The target is a bacterial DUF6306 domain-containing protein: MENHVEEFLNTLGDAERAGGRVLHELTGQASSLELRELLKKVAHDEGYYAGELAHHVRRLGGNASNKTGDFVEKVRAVGDFRGKLELLNRGQRWVIRKINENLPNVSDPELKAFLVVMAQGHELNIGALEQALRDGAS

The starting binder is an antibody Fv: VH: QVQLQESGPGLVKPSQTLSLTCSFSGFSLDDLFVQVGWIRQPSGKGLEWLAHINIYDVTIYNPSLKSRLTISKDTSKNQVSLKITSVTAADTAVYFCARAYIGKPGFVSWGQGTLVTVSS VL: DIQMTQSTSSLSASVGDRVTITCRASQSIFKFLNWYQQKPGKAVKLLIYWASNLQSGVPSRFSGSGSGTDYTLTISSLQQEDFATYFCQQFKSPPWTFGQGTKLEIK

The two are predicted to dock like this:
Amino acid sequence: MENHVEEFLNTLGDAERAGGRVLHELTGQASSLELRELLKKVAHDEGYYAGELAHHVRRLGGNASNKTGDFVEKVRAVGDFRGKLELLNRGQRWVIRKINENLPNVSDPELKAFLVVMAQGHELNIGALEQALRDGAS
Amino acid sequence: QVQLQESGPGLVKPSQTLSLTCSFSGFSLDDLFVQVGWIRQPSGKGLEWLAHINIYDVTIYNPSLKSRLTISKDTSKNQVSLKITSVTAADTAVYFCARAYIGKPGFVSWGQGTLVTVSS
Amino acid sequence: DIQMTQSTSSLSASVGDRVTITCRASQSIFKFLNWYQQKPGKAVKLLIYWASNLQSGVPSRFSGSGSGTDYTLTISSLQQEDFATYFCQQFKSPPWTFGQGTKLEIK
């Protein structure tokens, strides 16, 4: 496995673990049942992607990170719940952007297929959270 | 202007392979979220999604049919093809191709459909 | 698989009526729901995406609502061109599944 691909996948994994922690905290702050269930669904997806990223790193001969990125602290610093959700969605768009930038450099077909599915899952979760924000969810 | 056109054999005998082609214009598979897929509708029944494919040849199949389906593309011809092996009368339907965008909106552009009849 | 149920297969109404078509999912789909219109001999048309957002070019008499497992399409004042079959469709997870359809007929 090339070093830059390993670094890329581990950076995404660190971000997904951070996103999962953020979502856990936001689930505890959400007042509506529907928003709590949505945040739990998004958190489950983040954990799944982190696990799959680690799997592909190991499968391709690399060393999987178990770190959590610093995004948790950035979200905690935002003063209001809606602002935290908006920052979370910007983080999700960052993940999509990183995948798009690196997909042309990924040669392994199984990893490429996974990354496309991961990006598509993030797009759906961003849309769901944007819809919840439009509906005034808290 | 986005257009999609299905073409198929019209009549197929049981146990044969059904081959369908979707020719499209007014868009290209140039974004990992843009997909071309196949949906079918048996007479007087609902719609059943079959498969889709994107720019990176990432394919997703309906699990109930996965062992019999193959979707492929020819980007130079703006075509997407579907094969269904070992057909039976249950595969008689109108077959549609459609442009999808994963995040928004779903199946935004559809062809008019082509009837395929499986009959001995 | 997520099953989508439209309990009414056919519905008769007159021009000017308010019409409501319902759709139930077998599990919560978090507003991952679209509505489509199908007329014989015409391409299927997307009407509503994300349960409540009107697709570009769709008349404002169409609206969508719902959450969780229960969703509705409403036509506030039925027009002659609205007689068609209407399908709901979930896009939460593959396989992407459709309701059986509700045919709206003129009285």

The site is helical. The heavy chain covers target residues from Ile96 to Leu124, while the light chain meets Leu124 to Asp135 and a separate stretch around Leu38. Binder residues carry H: or L: for the heavy or light chain, and target residues have no prefix. Numbering is sequential along each chain and follows no antibody scheme. All structures and binding effects described here are inferred by computation, not measured.

Round 1 tries L:Phe32→Leu in CDR-L1, where the aromatic ring rests against the target's Leu124 and Ala128. The variant is expected to be a weaker binder, so the starting sequence remains the working design. The leucine makes no lasting contact with the target. H:Pro105 and L:Trp50 now touch Leu124, while H:Tyr56 loses Val116 and L:Trp50 loses Gln131. A shorter, branched side chain probably cannot reach this surface well, although it is still hydrophobic.

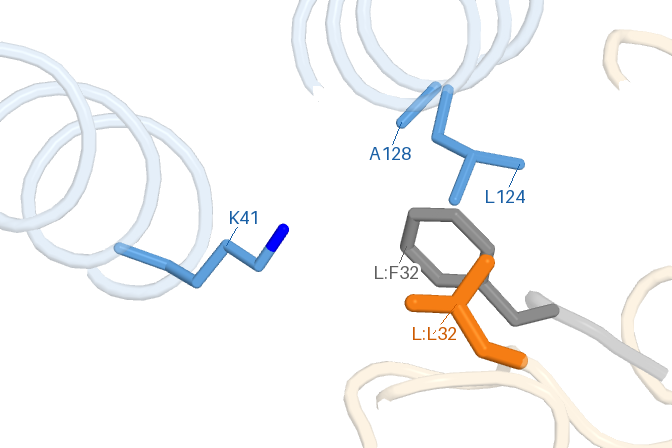
L:Phe32→Leu is shown with the old side chain in gray, the new one in orange, and target residues Lys41, Leu124 and Ala128 in blue. Here and below, any dashes link polar atoms that lie close in one sampled model; some don't hold up in repeat predictions, and the text doesn't count them.

Round 2 replaces the same ring, on Leu124 and Ala128, through L:Phe32→Met. The modelled interaction gets stronger, and this variant becomes the working design. Methionine keeps the contact with Leu124, though not with Ala128. Its unbranched, flexible chain may reach where leucine cannot and settle more comfortably than the rigid ring.

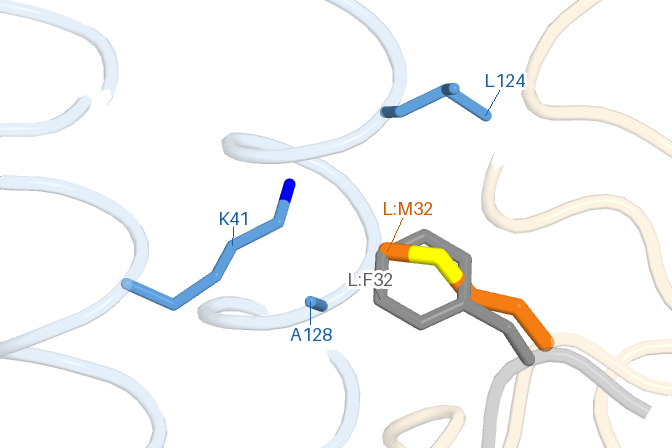
L:Phe32→Met is shown beside the target's Lys41, Leu124 and Ala128.

In round 3, L:Lys31→Arg changes the neighbouring residue, which forms a salt bridge with Asp135. The replacement is predicted to be tolerated, with no clear gain, and lysine stays. Arginine bridges to Glu34 as well as Asp135. The added pairing may be worth little because charged groups must give up favorable contacts with water to meet.

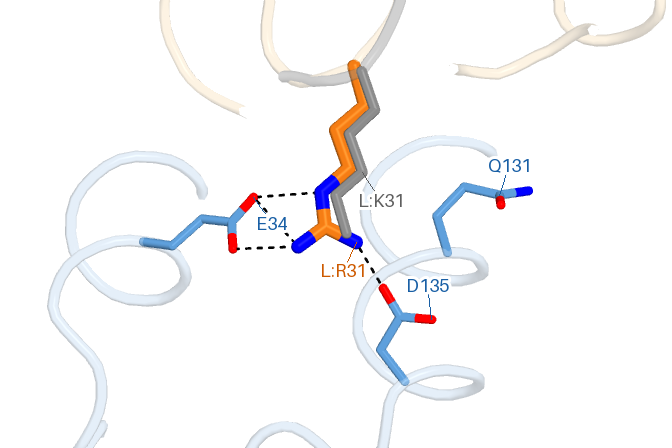
L:Lys31→Arg appears with Glu34, Gln131 and Asp135 of the target.

Round 4 moves to CDR-L3 with L:Lys92→Arg, at a lysine that only grazes Lys41 and Leu124. Predicted binding is essentially unchanged, and the replacement is not kept. Arginine sits just as loosely beside those residues, so its larger charged group apparently finds nothing to engage.

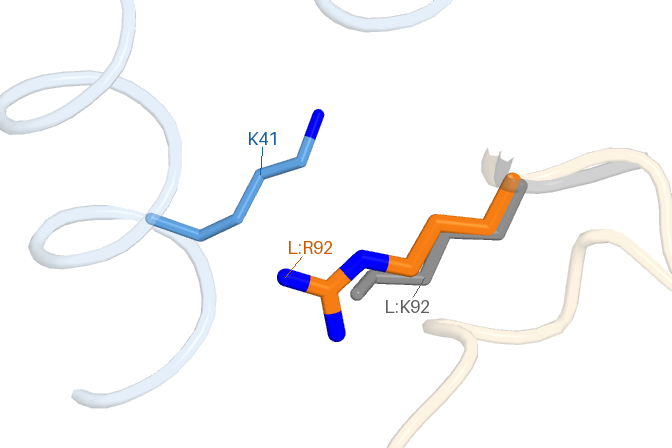
L:Lys92→Arg is drawn next to the target's Lys41.

Round 5, L:Lys92→Gln, removes the positive charge from that glancing contact with Lys41 and Leu124. The modelled interaction holds level, and the working design keeps its lysine. Glutamine also only skims these residues. Removing a like charge near Lys41 could in principle relieve repulsion, but both replacements here suggest that the position is too peripheral for charge to matter much.

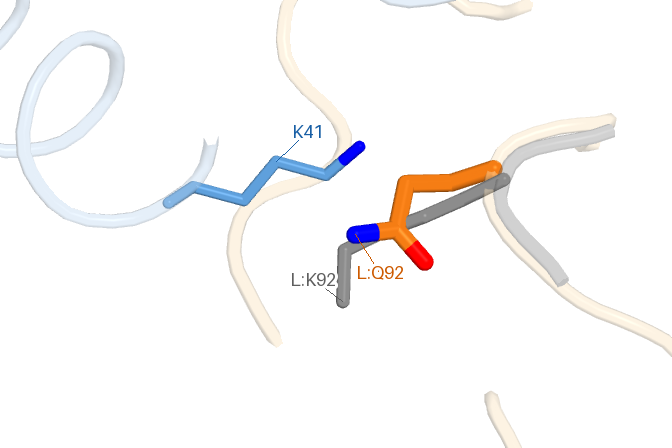
L:Lys92→Gln is drawn next to the target's Lys41.

Round 6 tests H:Leu32→Ile in CDR-H1, where leucine lies against Ala119 and its backbone forms a hydrogen bond with Gln120. This variant is expected to bind about as well as the working design and is not carried forward. The hydrogen bond survives, while the side chain shifts from Ala119 to Val116. Elsewhere, H:Ile102 picks up Glu123 and L:Trp50 picks up Leu124. One hydrophobic arrangement seems to be traded for another of similar value.

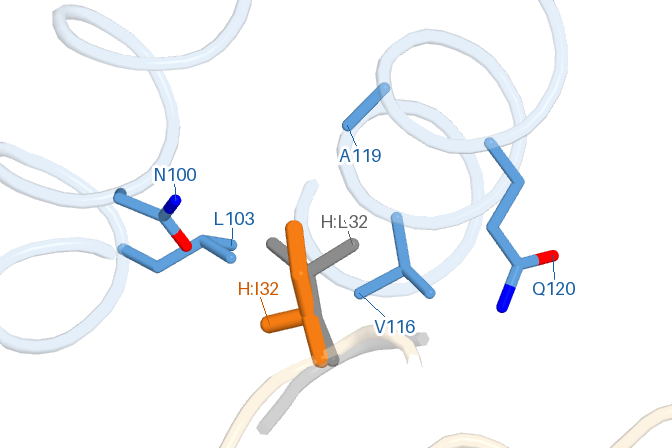
H:Leu32→Ile is shown among target residues including Val116, Ala119 and Gln120.

Round 7 makes H:Tyr56→Phe in CDR-H2, at a ring that leans on Leu103 and Lys112 in the working design. The change is predicted to be damaging, so tyrosine is retained. Phenylalanine touches the same residues, which leaves the loss unexplained by the contacts. The hydroxyl might suit the polar surroundings of Lys112, but that is conjecture.

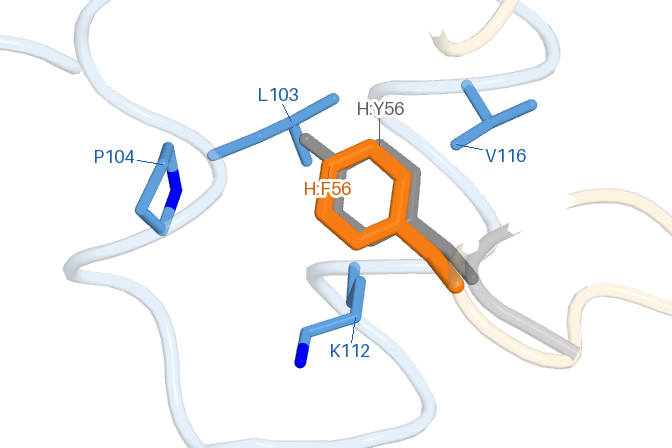
H:Tyr56→Phe appears with the target's Leu103, Pro104, Lys112 and Val116.

In round 8, H:Gln35→Leu alters a CDR-H1 residue that only brushes Gln120. The replacement is predicted to be advantageous and joins L:Met32 in the working design. Leucine is no more engaged with Gln120, but H:Ile102 gains a contact with Glu123. The benefit may be indirect, with a nonpolar side chain helping to position the neighbouring loops. The Glu123 contact alone is an unlikely explanation, since it also appears in round 6 without a gain.

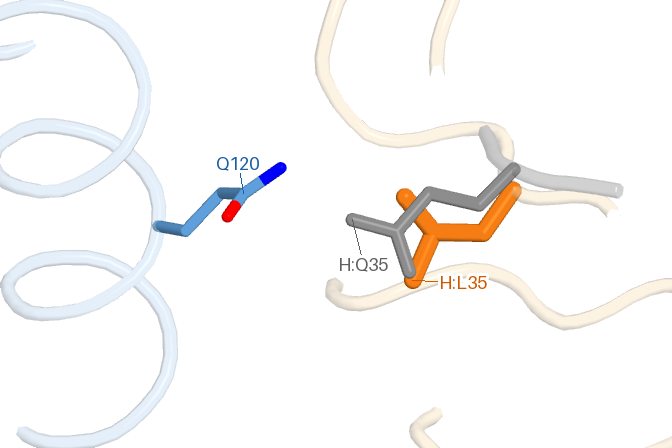
H:Gln35→Leu is shown near Gln120 of the target.

Round 9 brings L:Asn53→Leu to CDR-L2, where asparagine makes a hydrogen bond with Gln131. The modelled interaction is about as strong as before, and asparagine stays. Leucine cannot form that bond and makes only marginal contact with Gln131 and Arg134, while L:Trp50 comes to lie against Gln131. Either this packing compensates, or the bond contributes little in the first place.

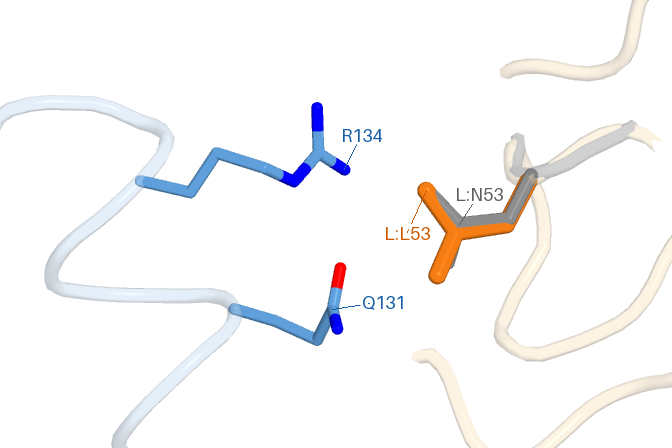
L:Asn53→Leu is drawn with the target's Gln131 and Arg134.

Round 10 tries H:Phe33→Lys, at a CDR-H1 ring that sits among Ile96, Ala119, Gln120 and Glu123. The result is expected to be a weaker binder and is set aside. Lysine forms a salt bridge with Glu123 but gives up the ring's packing. The charge pair probably cannot repay the loss of a broad nonpolar contact.

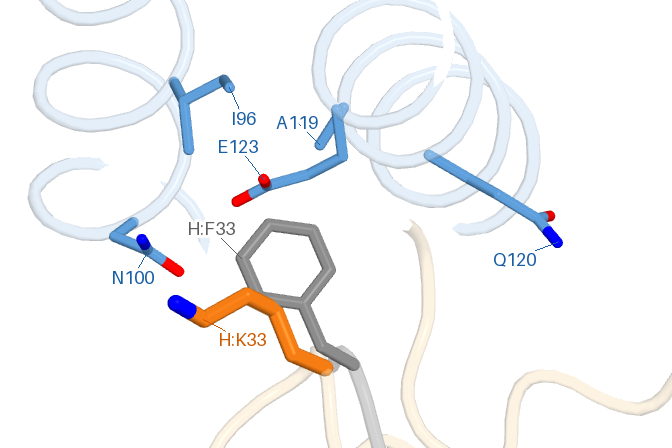
H:Phe33→Lys appears among target residues Ile96, Asn100, Ala119, Gln120 and Glu123.

Round 11, H:Phe33→Arg, places a longer side chain with a flat charged tip where the ring meets Ile96, Ala119, Gln120 and Glu123. The modelled interaction gets weaker, and phenylalanine remains. Arginine both lies against Glu123 and pairs with its charge, yet it does not recover the ring's other contacts. Together, the lysine and arginine variants suggest that this patch rewards hydrophobic coverage more than charge matching.

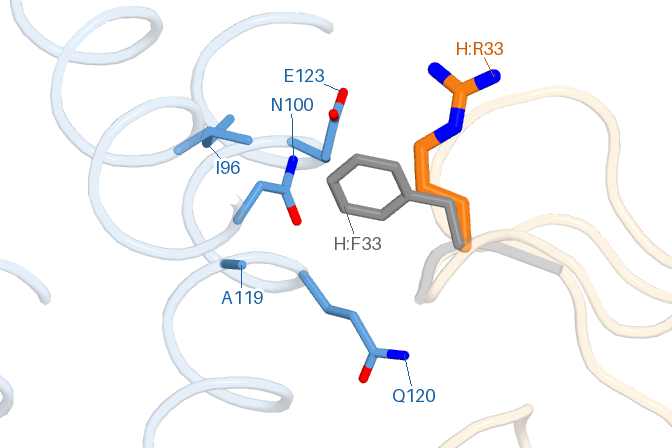
H:Phe33→Arg appears among target residues Ile96, Asn100, Ala119, Gln120 and Glu123.

In round 12, L:Phe30→Asn replaces the CDR-L1 ring that lies across Glu37, Leu38 and Lys41. This is predicted to be severely damaging, and the working design is left as it is. No reliable bound arrangement emerges for the variant, so its contacts cannot be described. The ring likely anchors the light chain by covering Leu38 and the carbon stems of its charged neighbours, which a small polar amide would do poorly.

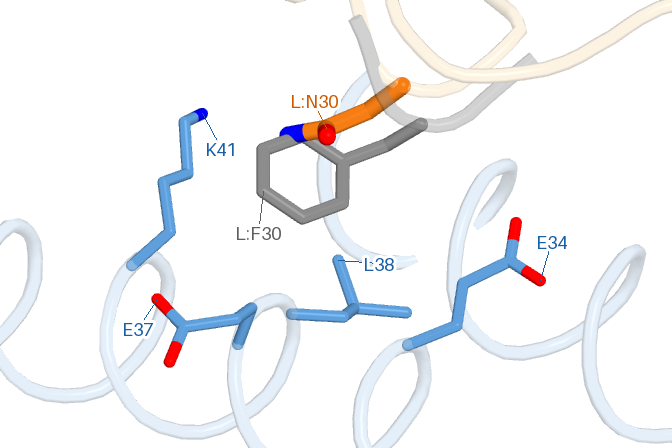
L:Phe30→Asn is shown with the target's Glu34, Glu37, Leu38 and Lys41.

Round 13 turns to CDR-H3 with H:Ile102→Gln, where isoleucine fits against Gln120, Glu123 and Leu124. Predicted binding weakens, so isoleucine is kept. Glutamine holds on to Gln120 but loses Glu123 and Leu124. Despite the polar neighbours, a branched hydrocarbon seems the better match, probably because it can pack against Leu124 without burying polar atoms.

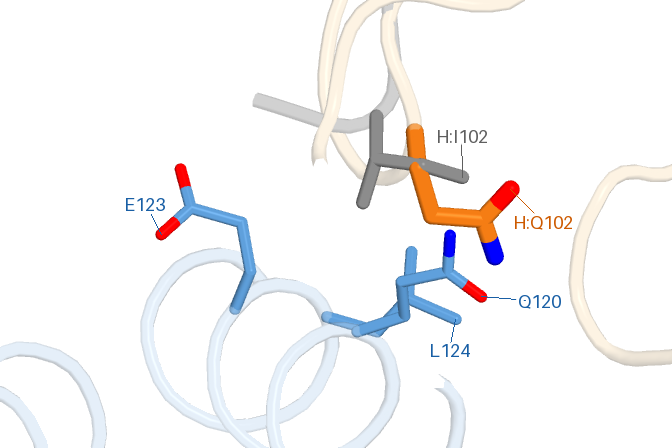
H:Ile102→Gln is drawn beside Gln120, Glu123 and Leu124 of the target.

Round 14 tests L:Asn53→Thr, a small polar replacement for the residue hydrogen-bonded to Gln131. It is predicted to be tolerated but brings no advantage and is not adopted. Threonine loses the bond and scarcely reaches Gln131, and L:Trp50 again takes up contact there. The similar results with leucine and threonine suggest that this hydrogen bond is dispensable.

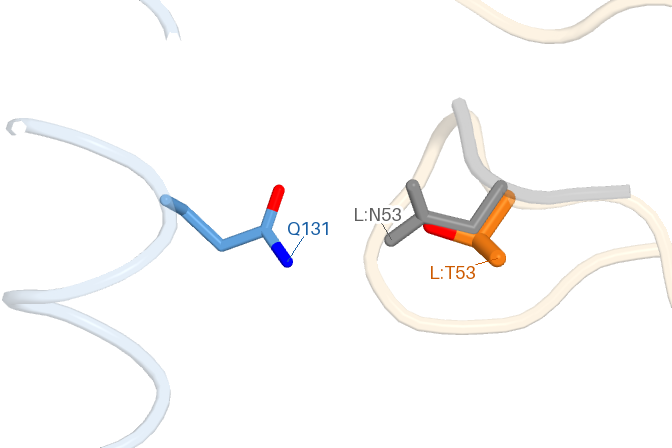
L:Asn53→Thr is shown next to the target's Gln131.

The best design of the series carries L:Phe32→Met + H:Gln35→Leu. It is expected to be a much stronger binder than the start, and its interface is modelled with confidence.

Its sequence is: VH: QVQLQESGPGLVKPSQTLSLTCSFSGFSLDDLFVLVGWIRQPSGKGLEWLAHINIYDVTIYNPSLKSRLTISKDTSKNQVSLKITSVTAADTAVYFCARAYIGKPGFVSWGQGTLVTVSS VL: DIQMTQSTSSLSASVGDRVTITCRASQSIFKMLNWYQQKPGKAVKLLIYWASNLQSGVPSRFSGSGSGTDYTLTISSLQQEDFATYFCQQFKSPPWTFGQGTKLEIK

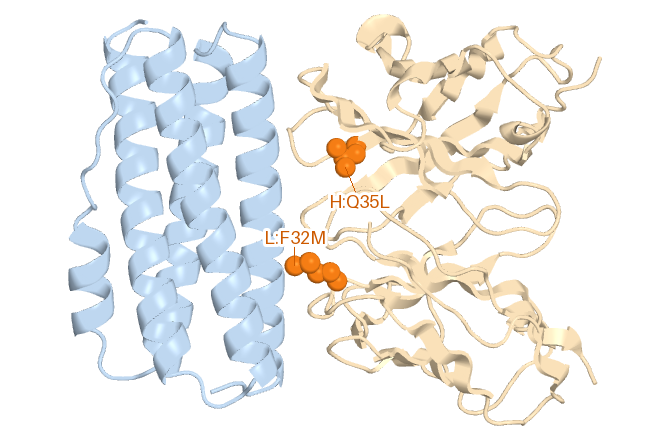
The whole final complex is shown with the target in pale blue, the binder in pale orange, and the side chains of L:Met32 and H:Leu35 as orange spheres.

For this target, the predictions favor well-fitted hydrophobic side chains laid along the helices. The interface appears to rest on an aromatic ring at L:Phe30 over Leu38, another at H:Phe33 against Ile96 and Ala119, and a branched aliphatic residue at H:Ile102 beside Leu124. Leu124 also meets L:Met32, where methionine is preferred to phenylalanine and leucine is worse than either. L:Trp50 and L:Phe91 complete that cluster, and H:Val58 covers Ala113 and Val116, though none of these is tested by replacement. Tyrosine is favored over phenylalanine at H:56, and leucine over glutamine at H:35, probably in a supporting role.

There is predicted room for variation at L:Lys31, L:Asn53, L:Lys92 and H:Leu32, but no gain from the replacements tried. The predictions argue against putting polar or charged side chains in place of the hydrophobic anchors, even where a salt bridge to Glu123 is available, and most strongly against exchanging the ring of L:Phe30 for a small polar residue.